# Designing a minibinder against a YutG/PgpA domain-containing protein

The target is a YutG/PgpA domain-containing protein from Candidatus Marsarchaeota.

Target sequence: MDGVRVELIEDNLVIRFSSRVKCLSYAPYNGGLRETSCLLNHQVPKSFRKKPETELQSAIEELALPSDTVGFLTAASVKNYSQKSVRVNGKEVLALCTVGLSNARGVGESSENSSTINTFVVVEQTLNEEALVNALATAVEAKALAMFLLDVRSVTSSKPAVGTSTDALAVVTLGRGKALRYAGSATKVGSAIGKSVFECVKSGVAREASVVTRLCERGVTLDALFEAAKEGVVGKRPKGLKKRFMRELKNALSDPNVCALICAAMRLDDEASEGLVPNLKKSEYFKDSPKMLADEQIGEAIASYIAGTKGVNNFRYYDMLKPRVLRTLPMFLDDALCALVGATMVRVYES

Starting minibinder: QSLLFFQYHFPVNQPLLKYMQENPNNSRRMRRLRQTVLKNQRELVRDHAQFIREQKRAGASPEDIREAEELLRKQRQLLREIEEYVREMARR

The predicted pose of the binder on its target:
């Protein structure tokens, strides 16, 4: 994109414009509607506690950036920024983001640190003030959709996350060509903004896209599943039980058929908890209504796929017993994980 | 298949039978459970009997065979109890 330069300087992502450009943002430094020649995404430690404006002032001075710089803070790694562009009518829309969910999550590990999503949208086409507001709204919608489809969970509630409390966004117009009054999803430029931001955020989430990660974000670790499995052993425990269980569990969770059914159970719990499953009242869901058989049918499908009839039988045993973490789960995930644990144990006994 | 396999799978049907007896209703959920447990216990008895025949041919010790036969006897008794209970519930 002519007149736009993206640079990494130590812990800073810097976006320079060849001229002053119109920018709308809610940045902590030089935010609002203004003209600027530079955007700064300044990385700070997760323990950062100083005033954002003071820190950004210092960083701008140290980097010798223009005084009109619009400044943002992030605890996310700026070197791992994501960038996507879409062309429309011979002009470009460029999205850049840093996603604060980039803390690595090992198998059975989690990080509880706060993070942020900073998003920068550079639109070649001229946008008037109404269109800048419309473009900002379109970009926020796209970010929220990406977060929802990736199934990112709130750290505090385990409900779907749409971002963080400290997210910030900037929209810039380079002022080229005809001035547009609208930039919503019904317009070509708005569609390009939505597409570029959606792909940028989706690519910028560095967390492992796995059922293991989705379970951990719901408070269910693989170790907790093992402890539940162990409690259900009747009689003599198999030699090397933990190692064998973990191997078979990881094998099952690498199979897309198992993953798809578990993810379906997760989504059903989200919808049912809001009363959105047709013909199932929210109150019936929270009462664990005995009319519902779809939950156990999903569990049967998972268990049968992993270990056949013996898998289904052992699923029923764990669903009866509900040891440890298995008694804490919502309606659909309860049966799915009882099935996963029960059938995995059959694999252990047969191995 | 090892003797440990039969020890693990066999004991779980006993608590499942007790659970079904404590919940004596003919809901679709309970009827499905009964059929699952009955099918599984039948398969376990067949597999255990075959396992004993194979161990005899392989020259397993008389002590190991007696232990396995004692367990099979218990499995057959449990199967009869499950069959009787399923028949009783079918009459309701």
């Amino acid at each position: 994109m002519d007149g736009v330069r993206v640079e990494l300087i130590e812990d800073n992502l810097v976006i320079r414009f060849s001229s002053r450009v119109k920018c709308l943002s809610y940045a902590p430094y030089n935010g609002g509607l203004r003209e600027t020649s530079c955007l700064l995404n300044h990385q700070v430690p997760k323990s950062f506690r100083k005033k954002p404006e003071t820190e950004l002032q210092s960083a701008i001075e140290e980097l010798a950036l223009p005084s009109d710089t619009v400044g943002f803070l992030t605890a996310a790694s700026v070197k791992n920024y994501s960038q996507k562009s879409v062309r429309v009518n011979g002009k470009e829309v460029l999205a850049l983001c840093t996603v604060g969910l980039s803390n690595a999550r090992g198998v059975g590990e989690s990080s509880e640190n706060s993070s942020t999503i900073n998003t920068f949208v550079v639109v070649e086409q001229t946008l008037n003030e109404e269109a800048l507001v419309n473009a900002l709204a379109t970009a926020v919608e796209a970010k929220a959709l990406a977060m929802f489809l990736l199934d990112v969970r709130s750290v505090t509630s385990s409900k779907p996350a749409v971002g963080t409390s400290t997210d910030a966004l900037a929209v810039v117009t380079l002022g080229r060509g005809k001035a547009l009054r609208y930039a919503g999803s019904a317009t070509k430029v708005g569609s390009a903004i939505g597409k570029s931001v959606f792909e940028c955020v989706k690519s910028g989430v560095a967390r492992e896209a796995s059922v293991v990660t989705r379970l951990c974000e719901r408070g269910v670790t693989l170790d907790a599943l093992f402890e539940a499995a162990k409690e259900g052993v009747v009689g003599k425990r198999p030699k090397g039980l933990k190692k064998r269980f973990m191997r078979e569990l990881k094998n099952a969770l690498s199979d897309p058929n198992v993953c798809a059914l578990i993810c379906a159970a997760m989504r059903l719990d989200d919808e049912a908890s809001e009363g959105l499953v047709p013909n199932l009242k929210k109150s019936e869901y929270f009462k664990d209504s005995p009319k519902m058989l779809a939950d156990e049918q999903i569990g049967e499908a998972i268990a049968s796929y992993i270990a056949g009839t013996k898998g289904v039988n052992n699923f029923r045993y764990y669903d009866m017993l509900k040891p440890r973490v298995l008694r804490t789960l919502p309606m659909f995930l309860d049966d799915a994980l009882c099935a996963l644990v029960g059938a995995t144990m059959v694999r252990v006994y047969e191995s | 298949q090892s003797l440990l396999f039969f020890q693990y799978h066999f004991p779980v049907n006993q608590p499942l039978l007790k659970y079904m007896q404590e919940n004596p209703n003919n809901s679709r959920r309970m009827r499905r459970l009964r059929q699952t447990v009955l099918k599984n216990q039948r398969e376990l008895v067949r597999d255990h009997a075959q396992f004993i025949r194979e161990q005899k041919r392989a020259g397993a010790s008389p002590e190991d065979i007696r232990e396995a036969e004692e367990l099979l006897r218990k499995q057959r008794q449990l199967l009869r109890e499950i069959e009787e209970y399923v028949r009783e519930m079918a009459r309701r």

Every structure and binding effect here is computed rather than measured, and any of them may be mistaken.

## 1. Y19->V

We begin on the binder's first helix with Y19->V. The tyrosine rests against the target's M320.

This mutant ranks far lower than the starting design, and no reliable bound pose emerges. Valine is hydrophobic, but it is much shorter and less comfortable in a helix. It may fail to reach a methionine that the aromatic ring covers well. We keep the starting design as the running best.

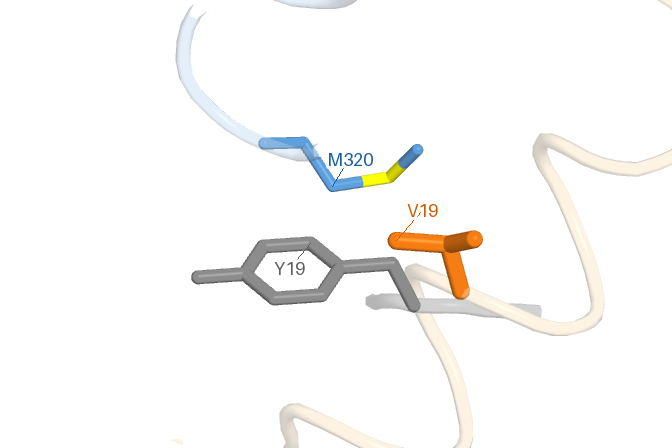
Y19->V is overlaid on the earlier design's pose near M320, with the old side chain in gray, the new one in orange and target residues in blue. Throughout, dashed lines are the polar contacts of just the one model drawn; some don't hold up in repeat predictions, and the text doesn't count them.

## 2. R29->D + K39->F

Now we cross to the second helix for R29->D + K39->F. The binder's R29 forms salt bridges with the target's D295 and E296, hydrogen bonds to the backbone of M292 and lies against L293. The binder's K39 touches the target's T309.

The pair is predicted to be very damaging, and the binder's placement becomes uncertain. Putting an aspartate beside acidic target residues would turn attraction into repulsion, which is a plausible cause. But the phenylalanine arrives with it, so we cannot divide the blame. Both are discarded.

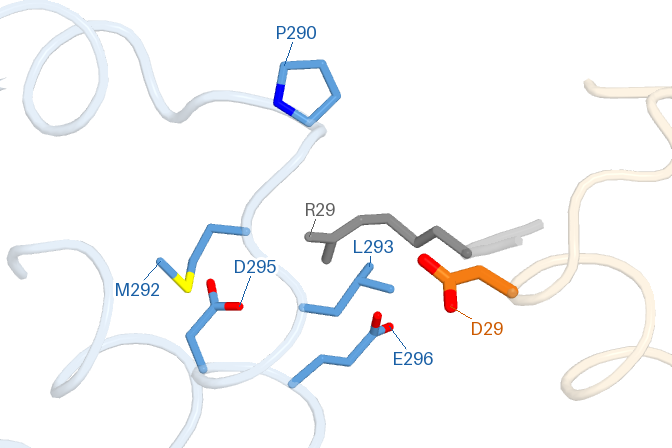
R29->D is shown with the target's P290, M292, L293, D295 and E296.

## 3. R32->N + N40->S

Staying on that helix, consider R32->N + N40->S. The binder's R32 makes salt bridges with the target's E296 and E300, while sitting near the positive charge of target R316. The binder's N40 hydrogen bonds to target N313.

Together, these mutations are predicted to be neutral. The serine preserves the hydrogen bond, whereas the new asparagine only grazes E296 and R316. Perhaps relief from the nearby like charge offsets the lost salt bridges. With nothing gained, the running best stays as it is.

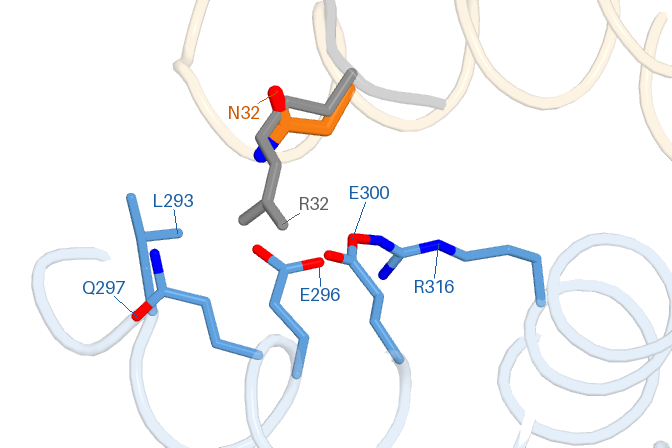
R32->N appears among the target's L293, E296, Q297, E300 and R316.

## 4. K39->R

Next comes K39->R, which swaps one positive side chain for another on the second helix. The lysine, you will recall, leans on the target's T309.

The mutant ranks higher and becomes the running best. Yet the arginine has no consistent contact with the target in this model, so the interface does not explain the gain. Arginine is a good helix former and might help within the binder itself, but that is conjecture.

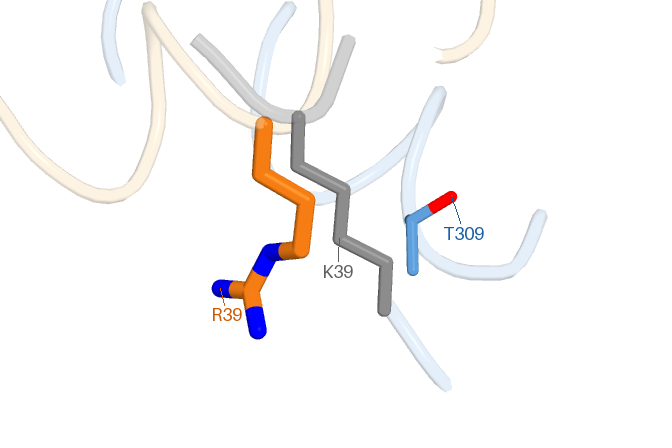
K39->R is drawn beside the target's T309.

## 5. N26->Q + R28->Q

Our next mutant is N26->Q + R28->Q. The binder's N26 sits in a loop and makes no lasting target contact. R28, early in the second helix, lies against the target's L293.

This combination is predicted to be strongly deleterious, leaving no dependable pose to inspect. One possibility is that losing a positive charge matters near this acidic part of the target. Another is that N26 shapes the loop, since asparagine often supports turns and helix starts better than glutamine does. This mutant alone cannot separate those ideas, and we set it aside.

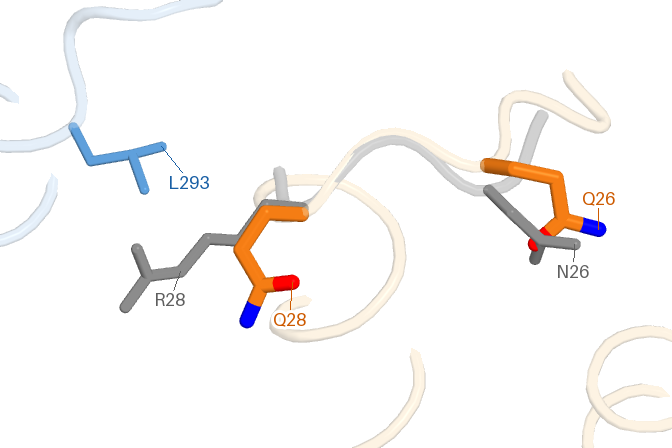
N26->Q + R28->Q is superimposed on the earlier design's pose, with the target's L293 shown.

## 6. T36->Q

Farther along the second helix, we try T36->Q. The threonine only brushes the target's V312, N313 and R316.

The mutant ranks lower. That is despite the glutamine settling against V312 and R316 and forming a hydrogen bond with R316. These contacts do not account for the drop, although a longer side chain might crowd a spot where the surfaces approach closely. An added hydrogen bond need not improve a design, and T36 stays.

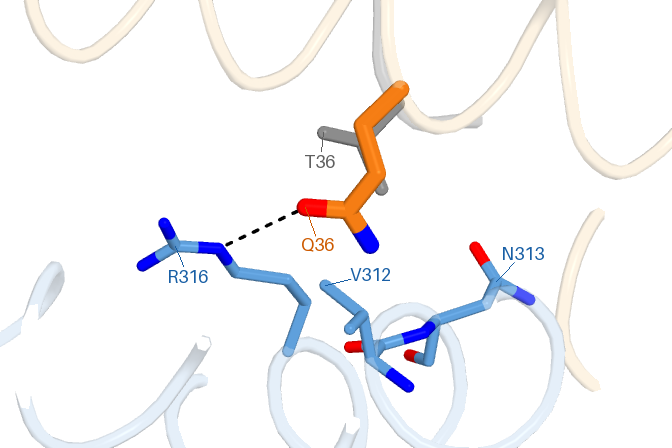
T36->Q is shown facing the target's V312, N313 and R316.

## 7. P11->L + N25->G

Now take P11->L + N25->G. The binder's P11, in the first helix, touches V234 on a target loop. The binder's N25 is a loop residue without a persistent target contact.

The pair is predicted to be beneficial, so both mutations enter the running best. Leucine keeps the contact with V234, and glycine stays clear of the target. Nearby contacts shift, too. The binder's L4 gains packing against the target's K236, P238 and Y349. Meanwhile, binder Y8 loses a hydrogen bond to the K236 backbone, and binder H9 leaves V346 and Y349.

Removing proline may let the helix take a more regular shape, while glycine may ease the turn in the loop. Either could be responsible.

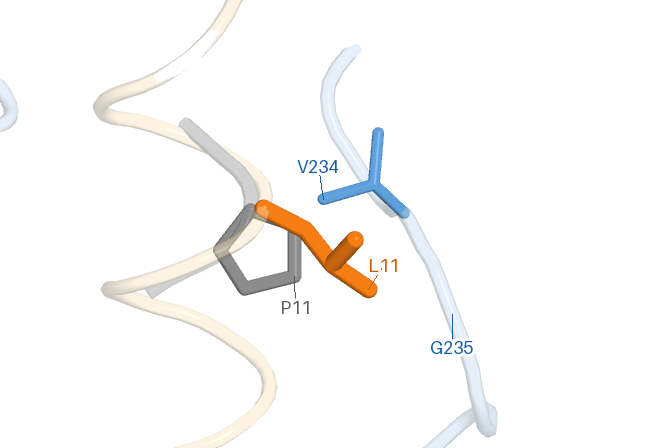
P11->L is pictured next to the target's V234 and G235.

## 8. F5->R

Near the start of the first helix, we test F5->R. In the running best, this phenylalanine nestles against the target's K310, Y349 and E350.

The mutation is predicted to be highly harmful. Arginine retains only the contact with K310 and forms no salt bridge to E350. The likely problem is that a flat ring, suited to packing against tyrosine and the carbon stems of charged residues, has given way to a positive charge beside a lysine. We keep F5.

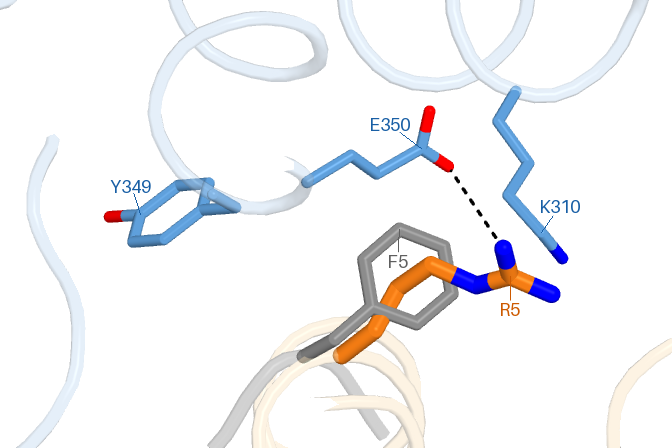
F5->R is displayed with the target's K310, Y349 and E350.

## 9. Y8->H + D47->G

The mutant Y8->H + D47->G changes both helices. The binder's Y8 contacts the target's V234, N314 and Y349, and hydrogen bonds to N314. On the second helix, D47 forms a salt bridge with target K310.

This design ranks lower and is dropped. Histidine hydrogen bonds to N314 and Y349 and still rests on Y349, but it no longer packs against V234. Glycine gives up the salt bridge and may also loosen the helix. The smaller ring, the glycine or both could explain the decline.

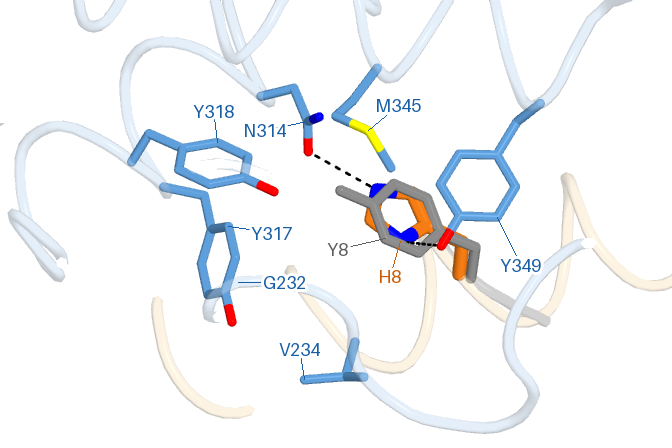
Y8->H is surrounded by the target's G232, V234, N314, Y317, Y318, M345 and Y349.

## 10. R28->L

We return to the beginning of the second helix with R28->L, this time a single mutation. The arginine's partner is the target's L293.

Leucine is predicted to be tolerated, with essentially no change in rank. It also sits against L293, suggesting that the arginine's hydrocarbon stem supplies this contact and that its charge is dispensable. That weakens the charge explanation for mutant 5, though it does not establish N26->Q as the cause. The running best keeps R28.

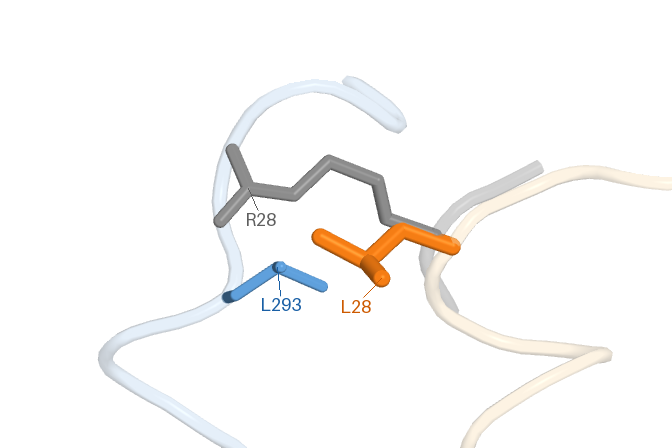
R28->L is drawn alongside the target's L293.

## 11. L16->A + R39->F

Here we have L16->A + R39->F. On the first helix, L16 lies against the target's Y317. On the second, R39 does touch target T309 in the model of the current running best.

The mutant ranks far lower. Alanine loses steady contact with the target, while phenylalanine still reaches T309. The binder's T36 and E43 also lose their packing against target V312 and T309, respectively.

Taking away the leucine plausibly leaves a gap beside Y317. However, phenylalanine at 39 also appears in mutant 2, which fares poorly, and it is never tested alone. Neither mutation can be cleared, and neither is kept.

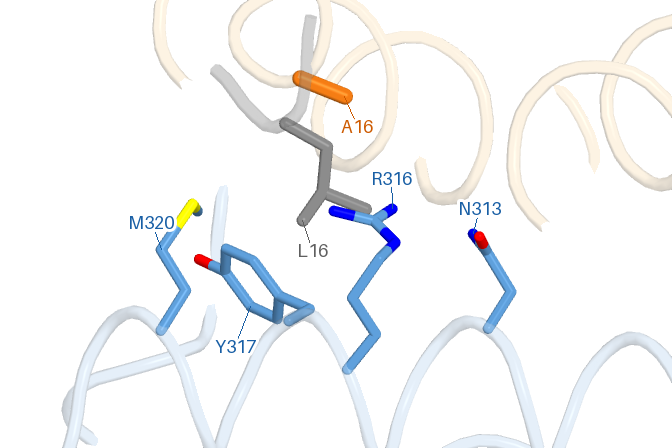
L16->A is shown near the target's N313, R316, Y317 and M320.

## 12. R28->I

With R28->I, we put a branched hydrophobic residue where the binder's arginine meets the target's L293.

The prediction is that this mutation is harmless but brings no advantage. Isoleucine maintains the L293 contact, just as leucine does. The position seems to accept several shapes that offer some nonpolar surface, and the running best is unchanged.

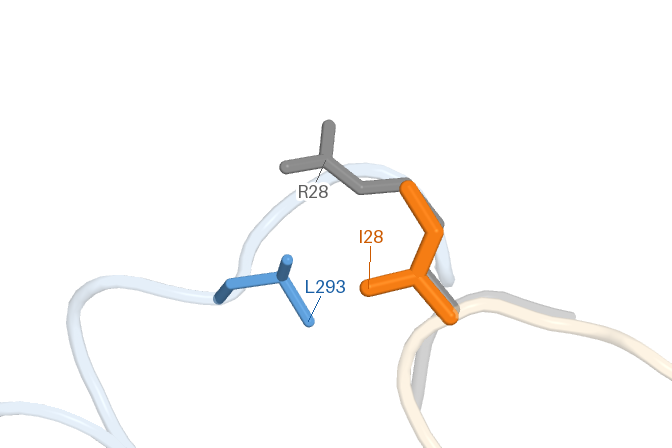
R28->I is pictured against the target's L293.

## 13. L11->A

Back on the first helix, L11->A trims the leucine introduced in mutant 7, which touches the target's V234.

This mutant ranks about level with the running best. Alanine still reaches V234, although the binder's N40 loses its hydrogen bond to target N313. Leucine's bulk is therefore unlikely to explain the earlier gain. Removing the proline or adding the loop glycine remains a better candidate. We carry on with L11.

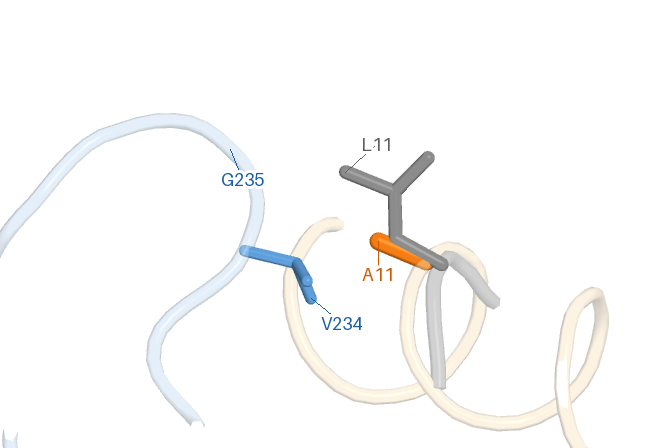
L11->A appears with the target's V234 and G235.

## 14. P15->K

One helical turn along is P15->K. In the running best, this proline makes only glancing contact with the target's Y317 and M320.

The mutation is predicted to be advantageous, and it joins the running best. Lysine lies against the target's V234 and Y317, while elsewhere the binder's R29 loses its salt bridge to target E296. The lysine has no salt bridge of its own, so the benefit probably comes from its long carbon stem covering nonpolar surface, from restoring a backbone hydrogen bond that proline cannot donate, or from both.

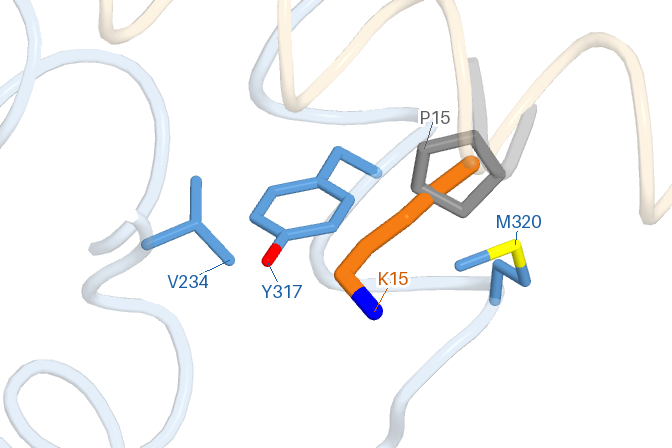
P15->K is shown with the target's V234, Y317 and M320.

## 15. F5->Y

Now consider F5->Y, which adds a hydroxyl to the binder ring that contacts the target's K310, Y349 and E350.

The effect is predicted to be neutral. Tyrosine holds on to Y349 and E350 but loses K310. Since the arginine of mutant 8 does the reverse and ranks far lower, aromatic packing on the Y349 side looks like the important feature. F5 remains.

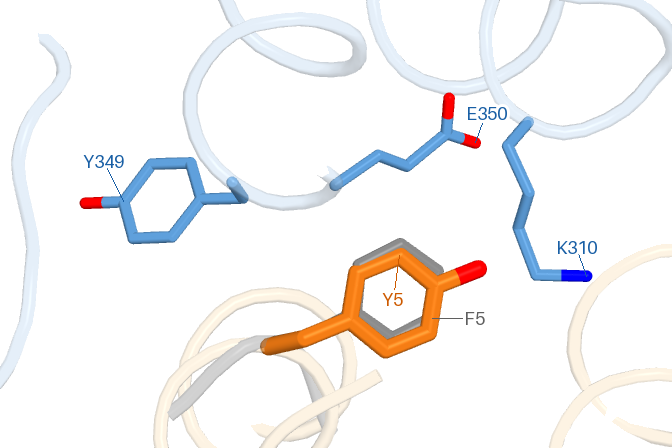
F5->Y is drawn among the target's K310, Y349 and E350.

## What the target wants

The best design overall is mutant 14, which carries P11->L + P15->K + N25->G + K39->R. It ranks far higher than the starting design, and its interface is predicted with confidence.

Final minibinder: QSLLFFQYHFLVNQKLLKYMQENPGNSRRMRRLRQTVLRNQRELVRDHAQFIREQKRAGASPEDIREAEELLRKQRQLLREIEEYVREMARR

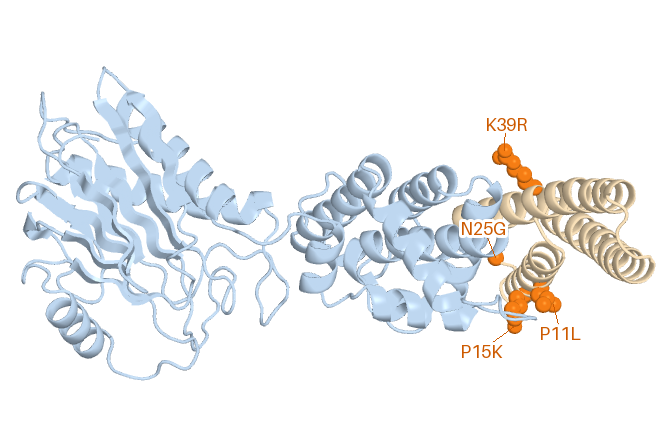
The final complex shows the target in pale blue and the binder in pale orange, with orange spheres marking side chains that differ from the start.

Along the binder's first helix, the predictions favor broad nonpolar packing. They support an aromatic ring at 5 against the target's Y349 and E350, and tyrosine at 19 against M320. Lysine is preferred to proline at 15, where it reaches V234 and Y317, while either leucine or alanine serves at 11. Y8, beside the target's N314, and L16, on Y317 and M320, also look worth keeping, though each is changed only as part of a pair.

Along the second helix, the modelled interface is more polar. The binder's R29 meets the target's D288 and D295, binder D47 pairs with K310, and asparagine or serine at 40 can hydrogen bond to N313. The predictions favor threonine over glutamine at 36 and arginine over lysine at 39. There is more freedom at 28, where arginine, leucine and isoleucine all cover L293, and the salt bridges of binder R32 appear expendable, at least alongside N40->S.

The clearest things to avoid, according to these predictions, are arginine at 5 and valine at 19. The paired mutants also counsel caution about an acid at 29, phenylalanine at 39, smaller side chains at 8 and 16, glycine at 47, and glutamines at 26 and 28 together. The favored binder keeps its aromatic contacts, faces the target's acidic patch with a positive charge, and has a first helix free of prolines at 11 and 15.